The site on this target, a PPPDE domain-containing protein from Aspergillaceae, mixes hydrophobic side chains, charges and exposed backbone. A binder must cover the greasy parts without burying polar groups unpartnered. All structures and binding changes here are computed, not measured.

Target: MDTNASTLLAYDISVNVYGRGDAALGDGPSHMGIAIYELGSSTCEMYHIRNPKDTDFIYDPRPQPMEDPVLRGRCELAIFSSQQKELVTRAVSKFGGDASNIPEYGVGNCQNWVENVIMMLERGGFVGRGEGAFWHGMINKSADFMRDRCIASG

Starting minibinder: SEDEKRIRDSSEKIAKDILEKFLKGTNGSAERTARLLKSLVAIVAPVLDEAEATGGRVVFPLNGVPLNLSDPVELGILKATKANLERFIKELE

The two are predicted to dock like this:
Amino acid sequence: MDTNASTLLAYDISVNVYGRGDAALGDGPSHMGIAIYELGSSTCEMYHIRNPKDTDFIYDPRPQPMEDPVLRGRCELAIFSSQQKELVTRAVSKFGGDASNIPEYGVGNCQNWVENVIMMLERGGFVGRGEGAFWHGMINKSADFMRDRCIASG
Amino acid sequence: SEDEKRIRDSSEKIAKDILEKFLKGTNGSAERTARLLKSLVAIVAPVLDEAEATGGRVVFPLNGVPLNLSDPVELGILKATKANLERFIKELE
Repeated sequence: MDTNASTLLAYDISVNVYGRGDAALGDGPSHMGIAIYELGSSTCEMYHIRNPKDTDFIYDPRPQPMEDPVLRGRCELAIFSSQQKELVTRAVSKFGGDASNIPEYGVGNCQNWVENVIMMLERGGFVGRGEGAFWHGMINKSADFMRDRCIASG
Repeated sequence: SEDEKRIRDSSEKIAKDILEKFLKGTNGSAERTARLLKSLVAIVAPVLDEAEATGGRVVFPLNGVPLNLSDPVELGILKATKANLERFIKELE
């Protein structure tokens, strides 16, 4: 193996959906986040908002495993070069770092935030046309509803 | 030849595995899958250009398969994989 060779990478971006999210069964909404990861990786960078005290949401990007016992599925949105991934990561970080983009607890949730990230990425040409409207339609739907339309268990 | 067989067999397997992964990752959407494949092909093309310019001093881990582009067989595998992905795009469209 050539230890001096450069390594070039391809990256995926997906929407990840955690938890059943079935209001008819008494659940709160599924947790949703944007995962960015090397093609084939077992880990990702998760971009999401969370409310760990069941109050105000916080922007909380973090590394985590691709596999998770409560992951109900994911939908791959785009493939990026290293350069595109860097631009996307900066854009998402700027968006998440702006408190005005974080919905008020009780008015919106993590899924609203994800849809807004997708709209921003769509405007920038990083994801396909219509993705924002599509994910708007998934807000507060159950994971099973989403599985029938876009997410696949993995 | 033996090298040509290895290139064909490996490139077909890699391309098929990627197609199946993207079909799974898009819940069978031909439109979304073609979009992902086009994006990947657009990334592979400049990797091949860089390999040519540097005499193959590039390693490209394609879907978990590290391809050392200083090896003519592995370079051939990447070229043939790209061609197979392009064929899949046409079939989905």

The starting design, our first lead, lays helices 1 and 2 against the target's Ile79 and runs a loop along the target's Ser6 to Leu8. All mutations are in the binder.

## Design 1

Problem: Would S39P tighten or loosen the predicted grip?

Solution: Loosen it. Binder Ser39 packs against target Ile79, while the proline variant cannot be placed reliably. Proline lacks a backbone NH and probably distorts helix 2.

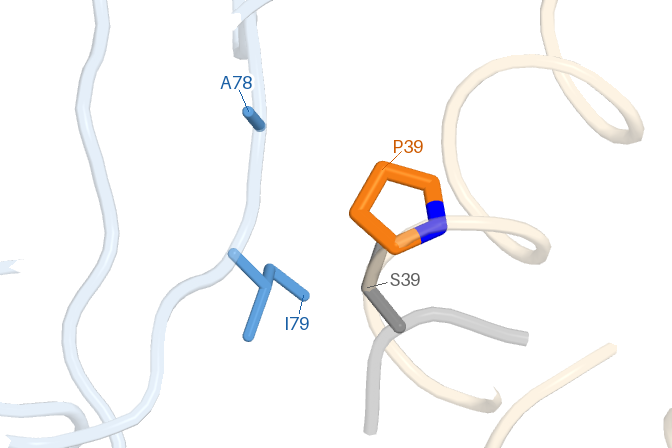
S39P near target Ala78 and Ile79, with the old side chain gray, the new orange and target residues blue. Here and below, any dashes link polar atoms that lie close in one sampled model; a bond that most other predictions lack is treated as absent in the text.

## Design 2

Problem: Would adopting L36W, L40I and P61H improve predicted binding?

Solution: No, a setback. In the current lead, binder Leu36 (helix 2) covers target Ala78 and Ile79, binder Leu40 grazes the site, and binder Pro61 (loop) meets target Thr7. The variant's pose is uncertain; tryptophan may be too bulky, but no mutation is isolated.

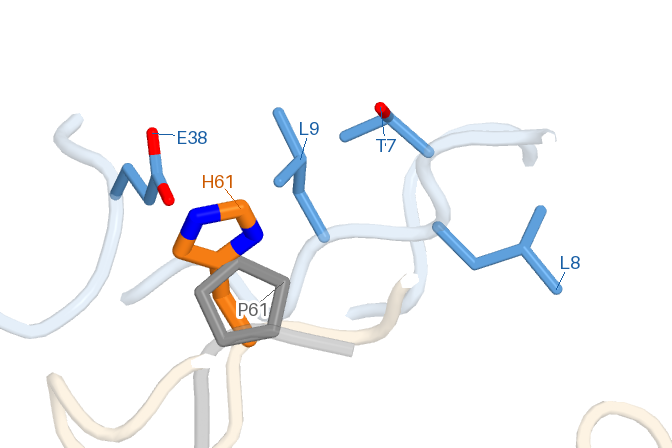
P61H near target Thr7, Leu8, Leu9 and Glu38.

## Design 3

Problem: True or false: F22M, V58T and L62Y would outperform the current lead.

Solution: False, they are predicted to underperform. Binder Phe22 (helix 1) covers target Ile79, while loop residues Val58 and Leu62 meet target Leu8 and, faintly, Leu39. No dependable pose emerges, perhaps because the loop becomes more polar.

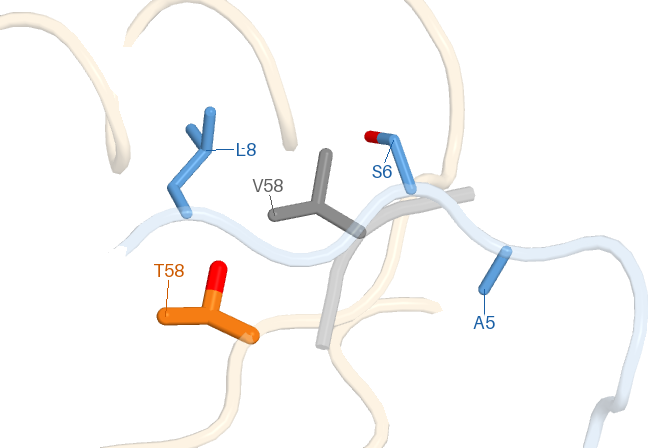
V58T overlaid on the earlier pose, near target Ala5, Ser6 and Leu8.

## Design 4

Problem: Would N27I, L36Y and I43D tighten or loosen the modelled grip?

Solution: Loosen it greatly. The binder's loop residue Asn27 hydrogen-bonds to the backbone of target Arg147, which isoleucine's side chain cannot do. Aspartate puts charge where binder Ile43 (helix 2) covers target Ile79 and Phe80. Any of the mutations could explain the unresolved pose.

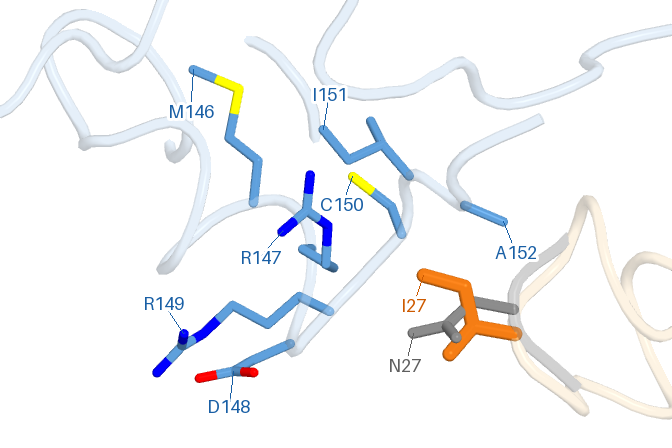
N27I overlaid on the earlier pose, near target Arg147, Cys150 and Ile151.

## Design 5

Problem: Would adopting F22E, L40F and P61L improve predicted binding?

Solution: No, a lateral change. Binder Glu22 gives up target Ile79 and sits near the like-charged target Glu76. However, binder Phe40 packs on target Ala10, Leu39 and Ile79, and binder Leu61 adds target Leu9 and a backbone hydrogen bond to Leu8. Gains and losses may cancel.

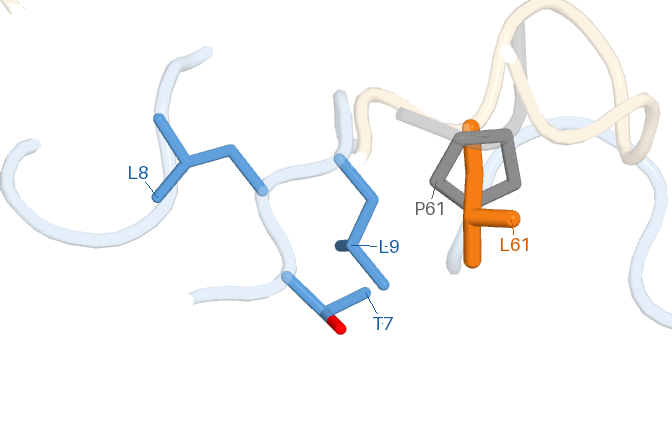
P61L near target Thr7, Leu8 and Leu9.

## Design 6

Problem: True or false: R32L, E50D and N68G would outperform the current lead.

Solution: False, they are predicted to fall far behind, with no trustworthy pose. Binder Arg32 (helix 2) forms a salt bridge with target Glu131, which leucine cannot. That is the likeliest cause, since the other positions contribute little contact.

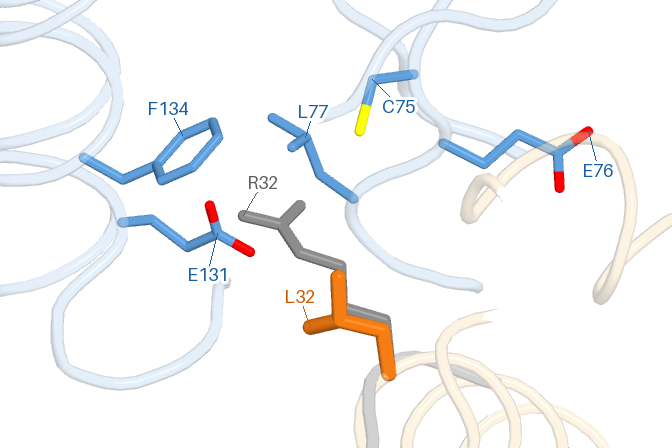
R32L overlaid on the earlier pose, near target Cys75, Glu131 and Phe134.

## Design 7

Problem: Would K21F, I43Y and R57Q tighten or loosen the predicted grip?

Solution: Loosen it. Binder Lys21 (helix 1) loses its charge near target Glu76, and tyrosine may crowd binder Ile43's place against target Ile79 to Ser81. With the placement in doubt, the fate of binder Arg57's backbone bond to target Ser6 is unknown.

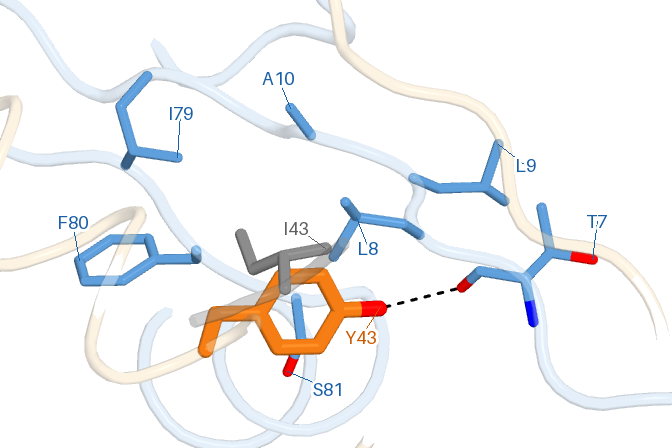
I43Y near target Leu8, Ala10, Ile79, Phe80 and Ser81.

## Design 8

Problem: Would adopting K21R, E50K and R57D improve predicted binding?

Solution: Yes, a large improvement, and this becomes the current lead. Binder Arg21 forms a salt bridge with target Glu76, which lysine only brushed. Binder Lys50 (helix 2) makes no lasting contact, and Asp57 (loop) loses the bond to target Ser6. The bridge plausibly helps, though it is not tested alone.

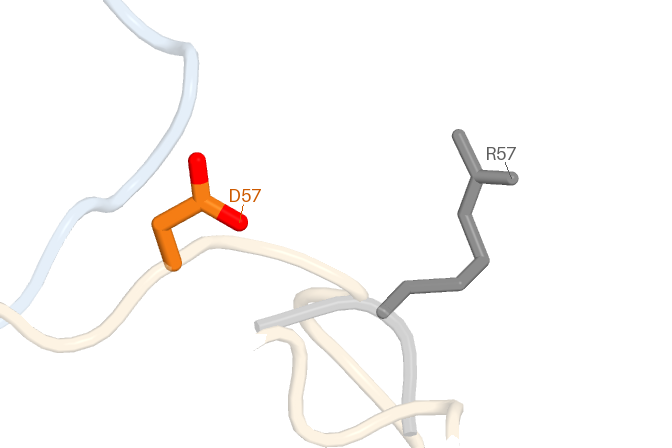
R57D, with the old binder overlaid on the new pose and no target residue close enough to draw.

## Design 9

Problem: True or false: V58M would outperform the current lead.

Solution: False, it is predicted to do far worse. Binder Met58 packs on target Leu8, which valine now only skims, while binder Pro61 shifts from target Leu39 to Leu9. The longer side chain may displace the loop; closer contact need not help.

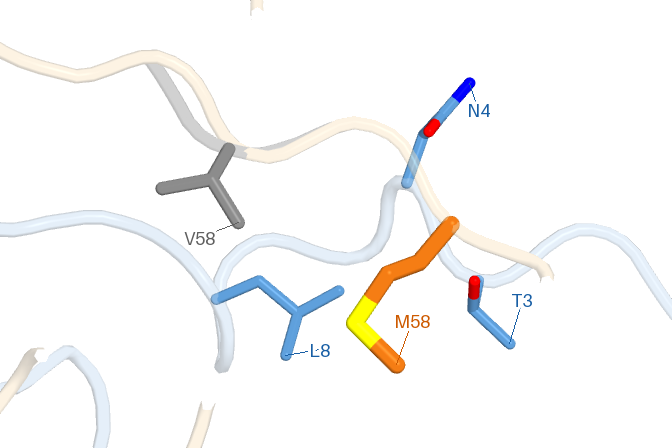
V58M near target Thr3, Asn4 and Leu8, with the old binder overlaid on the new pose.

## Design 10

Problem: Would N27Q, L40I and V58M tighten or loosen the modelled grip?

Solution: Loosen it sharply, leaving no credible pose. Glutamine may overshoot binder Asn27's fit against target Arg147, Cys150 and Ile151, but V58M alone could account for the drop.

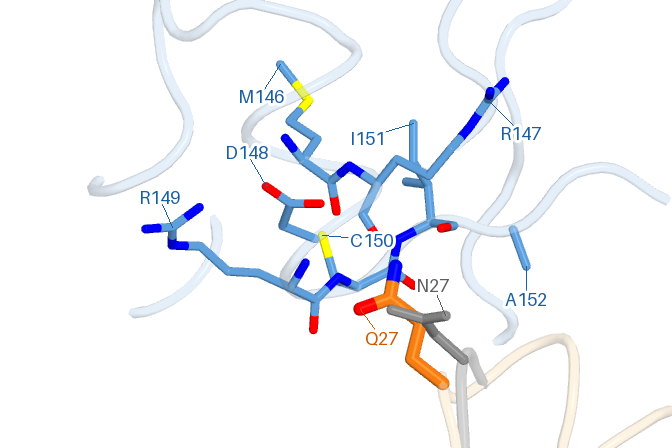
N27Q overlaid on the earlier pose, near target Arg147, Cys150 and Ile151.

## Design 11

Problem: Would adopting F22N improve predicted binding?

Solution: No, a setback. Binder Phe22 covers target Leu39 and Ile79, whereas small, polar asparagine hardly reaches the surface. A new salt bridge from binder Arg21 to target Asp12 apparently cannot compensate.

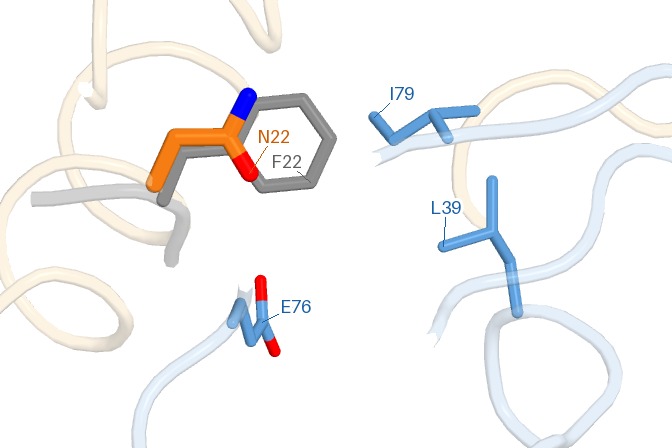
F22N near target Leu39, Glu76 and Ile79.

## Design 12

Problem: True or false: G25H, R32Y and P61Y would outperform the current lead.

Solution: False, they are predicted to do much worse, and the pose is unsettled. Histidine may crowd the backbone bond between binder Gly25 (helix 1) and target Glu76. The tyrosines replace Arg32's bridge to target Glu131 and Pro61's packing on target Leu39. The effects cannot be separated.

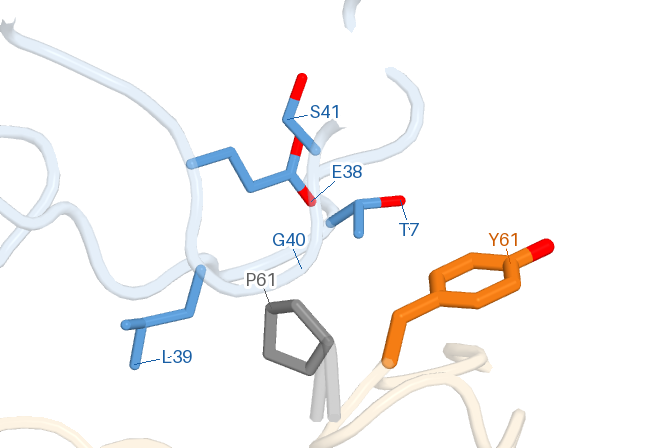
P61Y overlaid on the earlier pose, near target Thr7, Glu38 and Leu39.

## Design 13

Problem: Would S39G tighten or loosen the predicted grip?

Solution: Tighten it greatly, giving a new lead. Glycine touches target Ile79 less than serine does, but binder Thr26 gains target Glu76, and binder Arg32 gains target Leu77 and Phe134. Binder Arg35 loses its bridge to target Glu131. Removing the side chain may let helix 2 settle better, without proline's distortion.

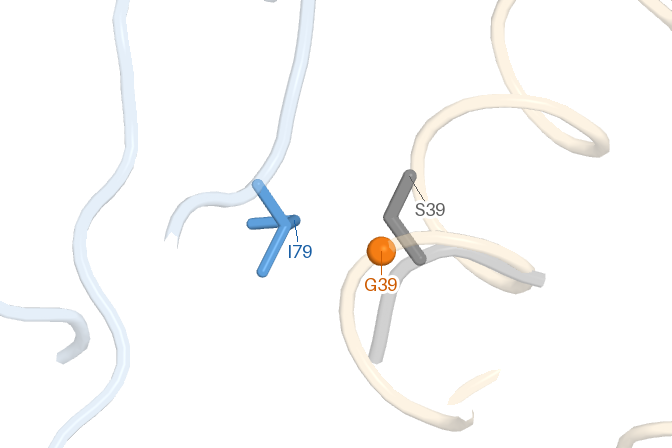
S39G near target Ile79.

## Design 14

Problem: Would adopting E52D, L78A and L85F improve predicted binding?

Solution: Yes, an improvement, and it is carried forward. These binder positions, in helices 2 and 3, make no steady target contact before or after. Binder Val44 newly packs on target Leu8, suggesting an indirect shift, but the contacts do not establish a cause.

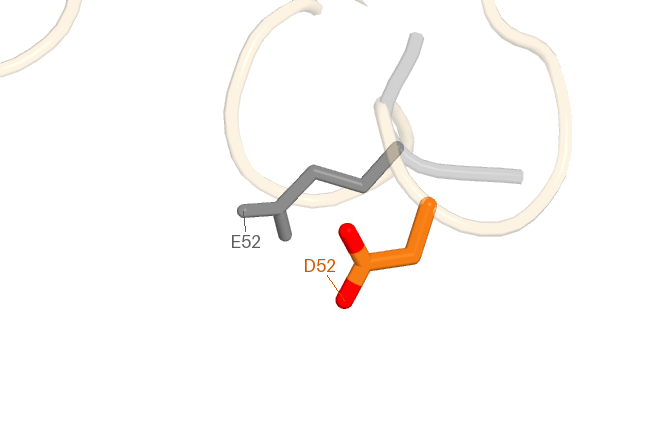
E52D, with no target residue close enough to draw.

## Design 15

Problem: True or false: D57N would outperform the current lead.

Solution: False, the two are predicted to tie, so aspartate stays. Binder Asn57 rests on target Ala5, which aspartate only grazes. Charge here seems to matter little.

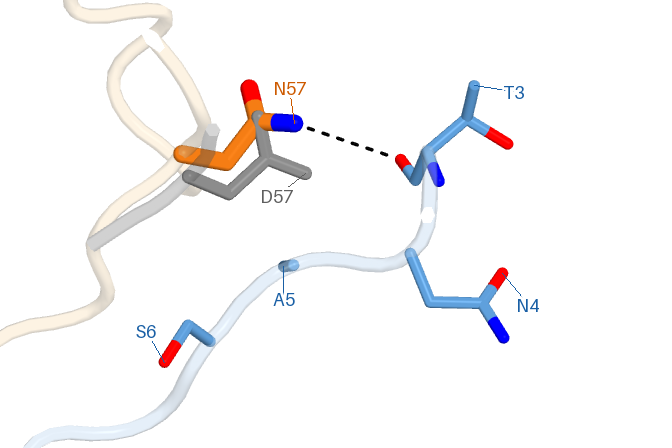
D57N near target Thr3, Asn4, Ala5 and Ser6.

## Design 16

Problem: Would L40Y tighten or loosen the modelled grip?

Solution: Neither, likely, so leucine stays. Both side chains only skim target Ile79. Binder Val47 picks up target Leu8 as binder Ile43 releases it, apparently an even trade.

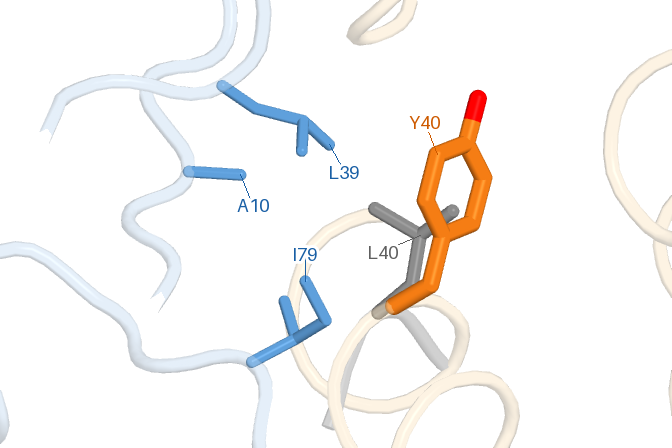
L40Y near target Ala10, Leu39 and Ile79.

## What the target wants

Design 14 is the overall best, carrying K21R, S39G, E50K, E52D, R57D, L78A and L85F. It is predicted to bind far better than the start, with a confidently modelled interface.

Final sequence: SEDEKRIRDSSEKIAKDILERFLKGTNGSAERTARLLKGLVAIVAPVLDKADATGGDVVFPLNGVPLNLSDPVELGIAKATKANFERFIKELE

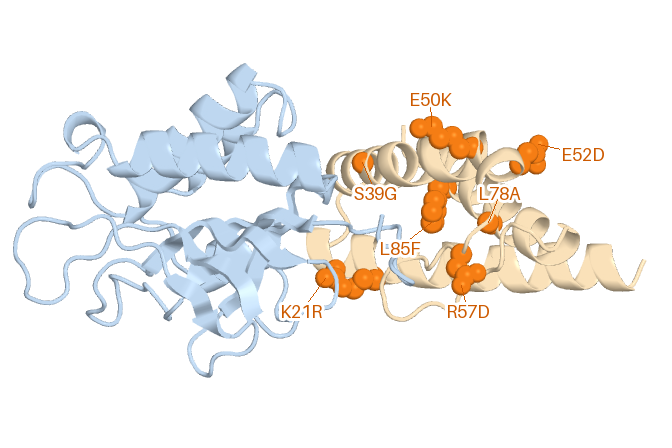
The final complex, with the target pale blue, the binder pale orange and side chains changed from the start as orange spheres.

The predictions favor hydrophobic cover of target Leu8, Leu39 and Ile79, supplied by binder Phe22, Leu36, Ile43, Val44 and the loop from Val58 to Leu62. Around it, binder Arg21 and Arg32 pair with target Glu76 and Glu131, while binder Gly25 and Asn27 hydrogen-bond to target backbone. Binder position 39 does best as glycine, and positions 40 and 57 show some tolerance.

The clearest things to avoid in the binder are proline at 39, methionine at 58 and asparagine at 22. Replacing Gly25, Asn27, Arg32, Leu36 or Ile43 also looks unfavorable, though that evidence comes only from combined mutations.